# Nanobody replacements against a FimD/PapC C-terminal domain-containing protein

The target is a FimD/PapC C-terminal domain-containing protein from Enterobacteriaceae.

Target sequence: MADFNTRVGRRVLMTLLYRGLPVPFGAEAKLKEGGSGIVGDDGQVYLTGVPEEGEISVAWSGAKQCTVHYHLAEQPEGASIIMQEEECH

Starting nanobody, numbered sequentially along the chain: QVQLVESGGGLVQAGGSLRLSCAASGRTFGIEAMGWFRQAPGKEREFVAVVFVSSGSTDYAHSVKGRFTISRDNAKNTVYLQMNSLKPEDTAVYYCAVFLELSGGAFLPYWGQGTQVTVSS

All structures and binding outcomes here are predicted by computation, and none has been measured.

## F52P, F99L, A106D and P109Y

Together, these replacements are predicted to diminish binding greatly. In the starting nanobody, which is the first parent, F52 in CDR2 lies against target R11 and S80, and F99 in CDR3 against target L13, Y46 and I81. The mutant loses both rings, puts a charge beside target S36 and G37, and enlarges the lightly engaged position 109. It has no reliable modelled pose, so the cause is unclear.

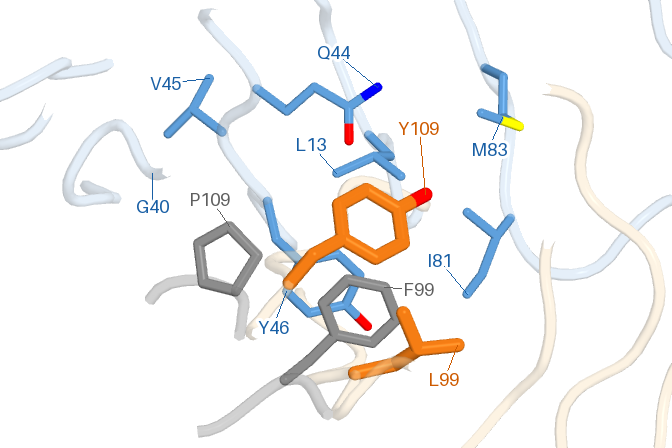
P109Y and F99L are overlaid on the parent's pose near target L13, Q44, Y46 and I81, with old side chains gray, new ones orange and target residues blue. These views use one predicted model apiece and draw its polar contacts as dashes; the text goes by what most predictions agree on, which may be fewer bonds.

## F52Y, D59S, G105D and F107S

By the model, this mutant is far less likely to bind. The parent's D59 in CDR2 hydrogen-bonds to target S80, while F107 in CDR3 rests on target Y46 and T48. Serine may be too short for either job, though the added hydroxyl at 52 or the new charge near target S36 could also contribute.

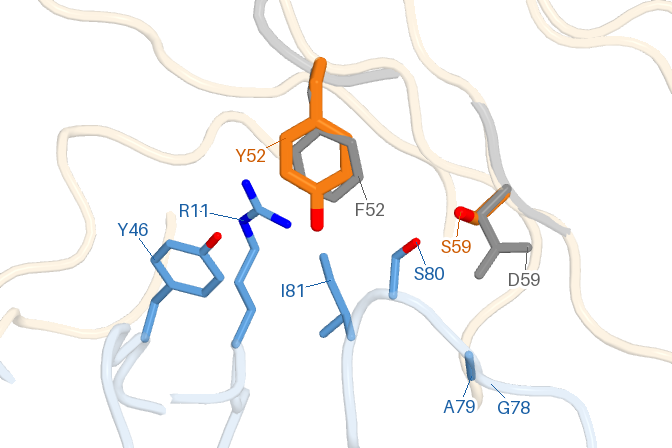
F52Y and D59S are laid onto the parent's pose beside target R11, A79 and S80.

## F107Y

F107Y leaves predicted binding about the same. Either ring sits against target Y46 and T48, and the nanobody backbone here keeps its hydrogen bonds to the backbone of target S36 and I38. The hydroxyl adds no evident contact, and the parent keeps phenylalanine.

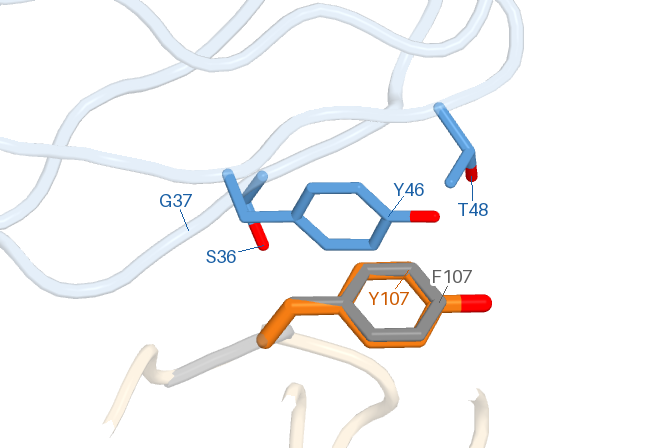
F107Y is shown with target S36, G37, Y46 and T48.

## V50A, F52L, F99W and A106D

This combination is predicted to bind much more weakly. Nanobody V50 touches target I81, a nonpolar contact that alanine may not reach. The other replacements reshape two aromatic contacts and again bring aspartate near target S36 and G37, so their effects cannot be separated.

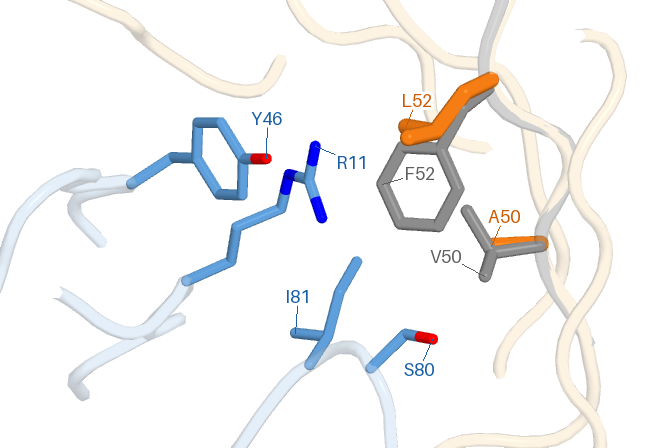
F52L and V50A are overlaid on the parent's pose near target R11, S80 and I81.

## V50I, F99Y, F107M and L108F

Predicted binding falls sharply with these four replacements. The parent's residues cover target I81, L13, Y46, T48 and I38. The new side chains remain largely hydrophobic, but three are bigger, so crowding is possible. Without a dependable pose, that remains a guess.

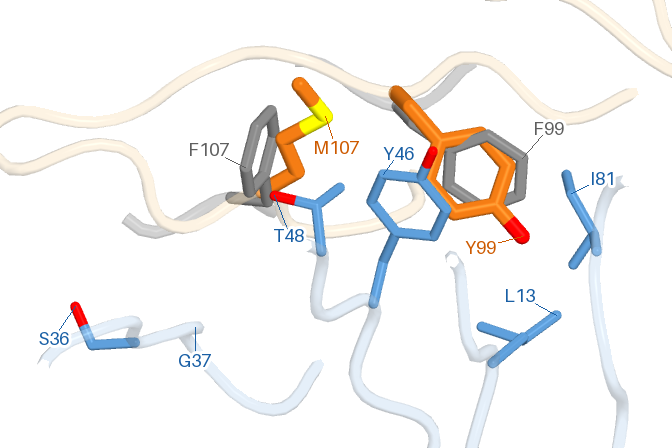
F107M and F99Y are placed on the parent's pose among target L13, Y46, T48 and I81.

## P109S

P109S is predicted to boost binding, and this mutant becomes the parent. The CDR3 proline only grazes target I38, G40 and Q44 through Y46, and serine grazes just Q44, so contacts do not explain the gain. Proline's ring restricts the backbone, and removing it may let the loop settle differently.

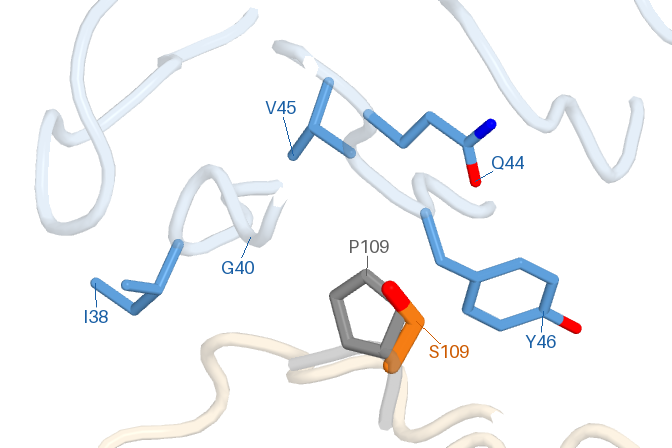
P109S appears beside target I38, G40, Q44, V45 and Y46.

## D59L

D59L alone makes the nanobody far less likely to bind, by the model. Aspartate hydrogen-bonds to S80 in a target loop, including to its backbone. Leucine has a similar branched shape but no polar side-chain atoms, which suggests that filling the space is not enough here.

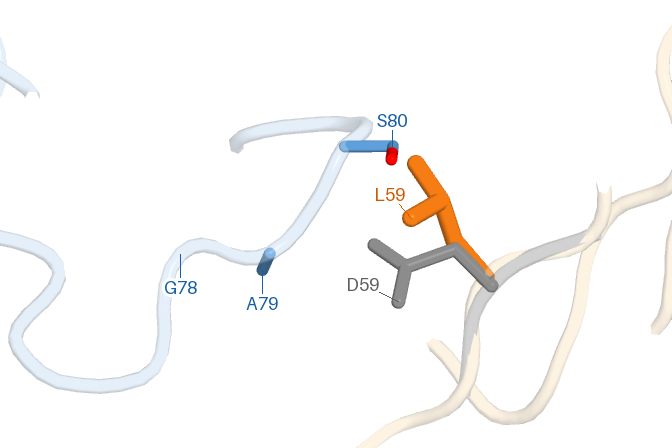
D59L is overlaid on the parent's pose next to target G78, A79 and S80.

## E32G, F99Y, L102V and G105T

These replacements are predicted to diminish binding severely. The parent's E32 in CDR1 forms a salt bridge with target R11 and a hydrogen bond with target Y46, and glycine has no side chain to supply either. That is a plausible cause, but nanobody F99 also changes, as do L102 and G105 at the edge of the interface.

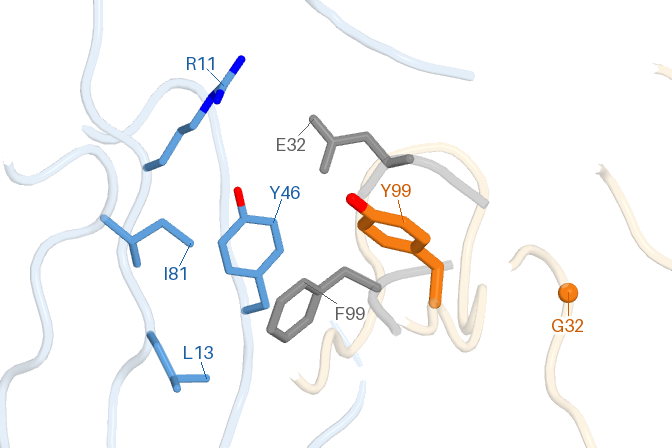
F99Y and E32G are shown with target R11, L13, Y46 and I81.

## E32Y, D59F, L102I and F107Y

Much weaker binding is predicted for this mutant. Aromatic rings replace the acidic groups that engage target R11 and S80. Those losses look more suspect than F107Y, which is neutral alone in the starting design, or L102I, at a position that only brushes target I38.

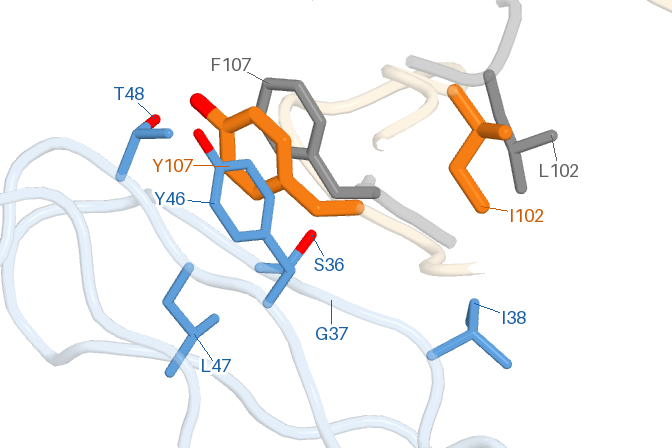
F107Y and L102I are laid onto the parent's pose near target I38, Y46 and T48.

## F52Q, F99Q, F107N and L108I

The model finds this mutant far less likely to bind. Three phenylalanines become polar amides, alongside a milder change next to target I38. Amides are costly to bury without hydrogen-bond partners, so they probably suit the surface around target L13, Y46 and I81 poorly.

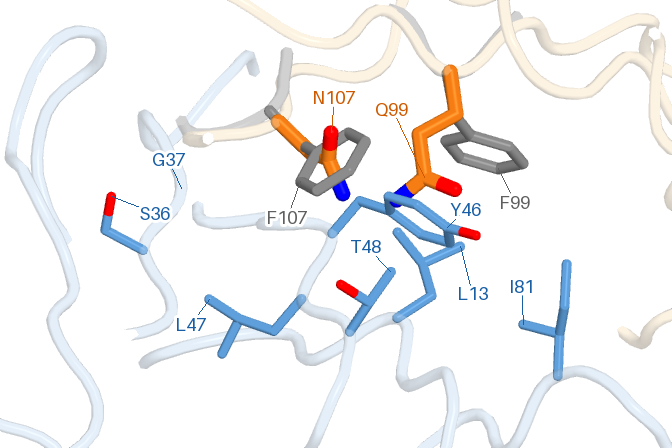
F107N and F99Q are overlaid on the parent's pose by target L13, Y46, T48 and I81.

## S54G, L100R, S103R and F107Y

Predicted binding is essentially unchanged, and the parent stays. Nanobody positions 54, 100 and 103 make no lasting target contact before or after, which may be why even two arginines are tolerated. Y107 preserves the contacts of phenylalanine.

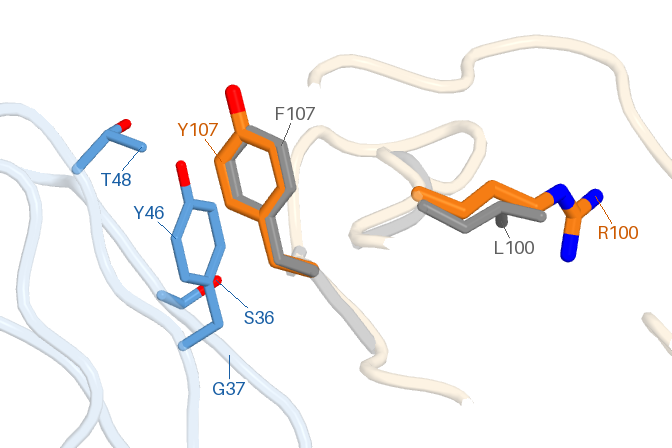
F107Y and L100R are shown with target S36, G37, Y46 and T48.

## S109Y

With S109Y, the nanobody is about as likely to bind as the parent, by the model. Serine hardly reaches target Q44, whereas tyrosine hydrogen-bonds to its backbone and lies against target L13, G40 and Q44 through Y46. Framework contacts also grow, while nanobody A106 loses target S36. A broader interface brings no predicted benefit here, and serine is kept.

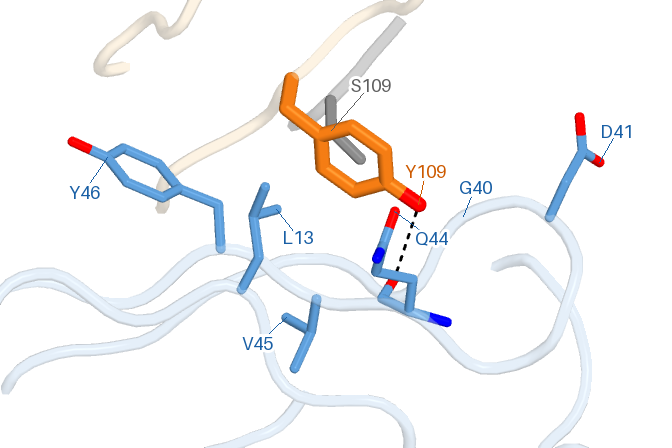
S109Y appears among target L13, G40, Q44, V45 and Y46.

## F52L, D59N, F99L and L108V

This set is predicted to bind far more weakly. It shrinks side chains facing target R11, Y46 and I38, and removes the charge beside target S80. Asparagine can still hydrogen-bond, but with three accompanying replacements and no trustworthy pose, its ability to stand in for D59 remains unknown.

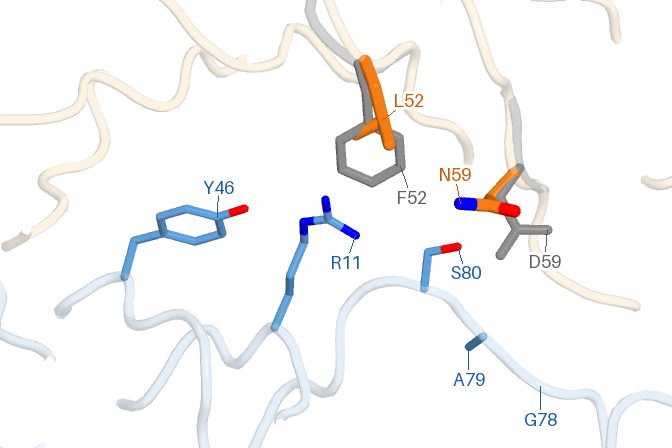
D59N and F52L are placed on the parent's pose near target R11, A79 and S80.

## F107Y alongside S109

In the parent carrying S109, F107Y again makes little difference to predicted binding. Tyrosine retains the old contacts and adds a hydrogen bond to target T48, while nanobody F99 loses touch with target L13. The new bond may merely replace one to water. The replacement is not carried forward.

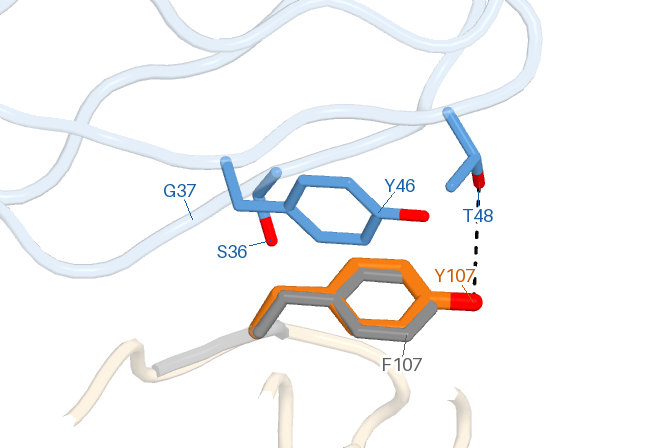
F107Y is drawn beside target S36, G37, Y46 and T48.

## F52I, A106V, F107I and L108V

This mutant is predicted to bind more tightly and becomes the parent. Nanobody I52 keeps contact with target R11 but gives up S80. In CDR3, V106 touches target G37 and I38, where alanine touches S36 and I38, and V108 stays against I38. Nanobody I107 retains the backbone hydrogen bonds and the packing against target Y46 and T48, so neither requires a ring.

Elsewhere, nanobody F47 gains contact with target I81, E32 stops packing against target Y46, and F99 loses target L13. Valine and isoleucine branch at the beta carbon and favor an extended backbone, so three in a row may help CDR3 pair with the target strand from S36 to I38. This is an inference, and no single replacement can take the credit.

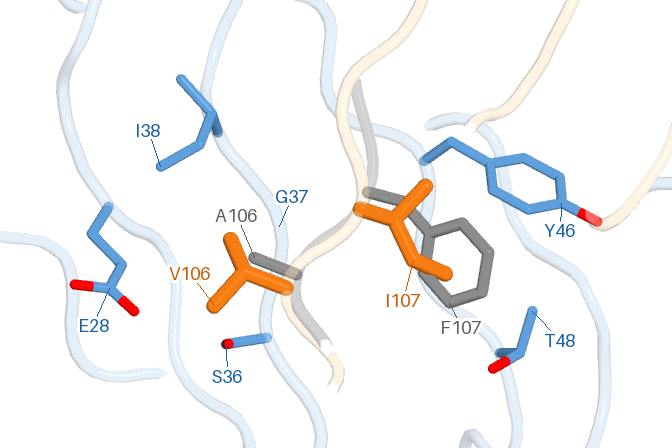
F107I and A106V are shown with target S36, G37, I38, Y46 and T48.

## I52V, D59K, G105N and I107G

These replacements are predicted to diminish binding greatly relative to the new parent. Lysine reverses the charge beside target A79 and S80, while glycine removes the side chain resting on target Y46 and T48 and probably loosens the loop. Either could matter, as could the smaller changes near target R11 and S36.

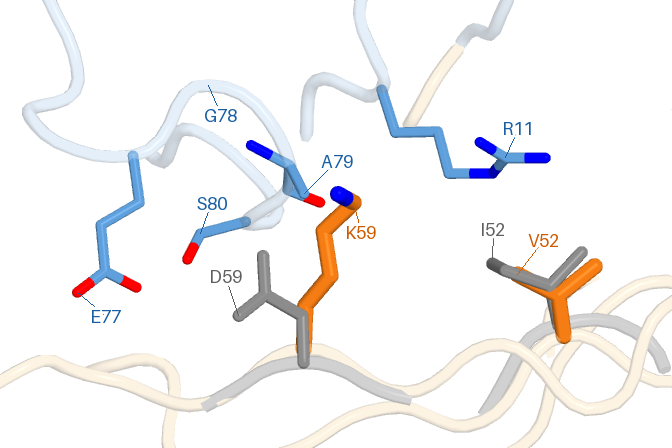
D59K and I52V are overlaid on the parent's pose near target R11, E77, A79 and S80.

## S109Y alongside I52, V106, I107 and V108

In this parent, S109Y is predicted to weaken binding, so serine stays. Serine only skims target Y46, whereas tyrosine contacts target G40 and Q44 and hydrogen-bonds to the Q44 backbone. Nanobody F37 and F99 also gain contact with target I81. These additions do not explain the loss, but the contrast with the earlier neutral result suggests that a replacement's effect depends on its neighbors.

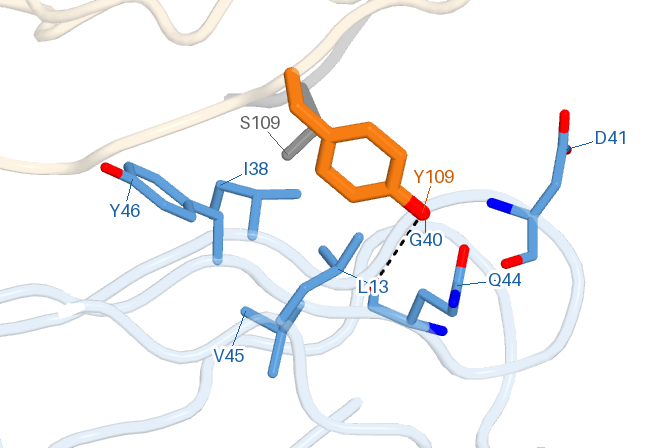
S109Y is drawn with target I38, G40, Q44 and Y46.

## D59F

By the model, D59F is far less likely to bind, and the parent is retained. Aspartate sits against target A79 and S80 and hydrogen-bonds to the S80 backbone. Phenylalanine is bulkier and, like leucine, cannot make that bond, which again points to a specific polar requirement.

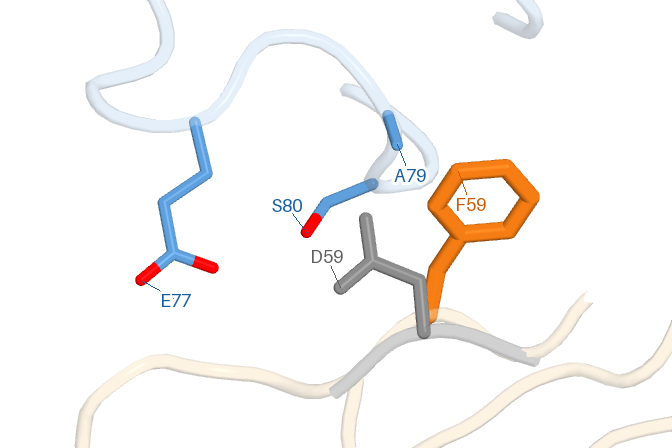
D59F is laid onto the parent's pose beside target E77, A79 and S80.

## The final design and what the target favors

The best design carries F52I, A106V, F107I, L108V and P109S. It is predicted to bind much more tightly than the start, with moderate confidence in the modelled interface.

Final nanobody: QVQLVESGGGLVQAGGSLRLSCAASGRTFGIEAMGWFRQAPGKEREFVAVVIVSSGSTDYAHSVKGRFTISRDNAKNTVYLQMNSLKPEDTAVYYCAVFLELSGGVIVSYWGQGTQVTVSS

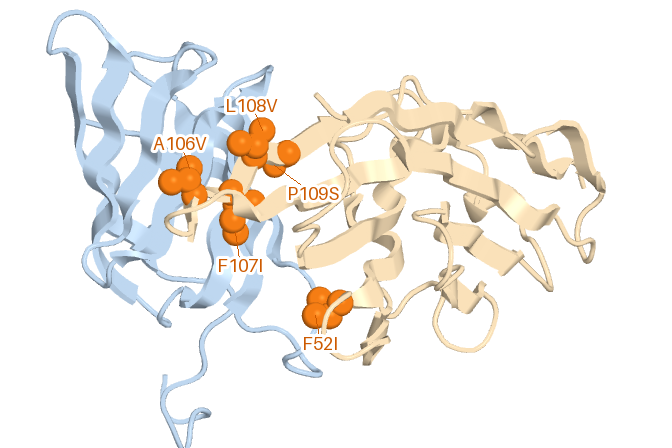
The final complex has the target in pale blue and the nanobody in pale orange, with side chains that differ from the start as orange spheres.

The predictions favor a CDR3 whose backbone pairs with target S36 and I38 through position 107. Valine, isoleucine and valine at 106 to 108 cover target G37, I38, Y46 and T48, and fare best as a group with I52 against target R11. Serine is favored over proline at 109, where tyrosine is neutral or harmful depending on the parent.

They also favor keeping two acidic nanobody residues, D59 at target S80 and E32 at target R11 and Y46. Nonpolar support comes from nanobody F99 on target Y46, V50 and F47 on target I81, F37 on target L13 and M83, and W111 on target L13.

The clearest thing to avoid is a hydrophobic residue at 59, since single replacements isolate that effect. Replacing E32 or F99, putting aspartate at 106, or putting serine, asparagine or glycine at 107 also accompanies large predicted losses, although that evidence comes only from mutants with several replacements.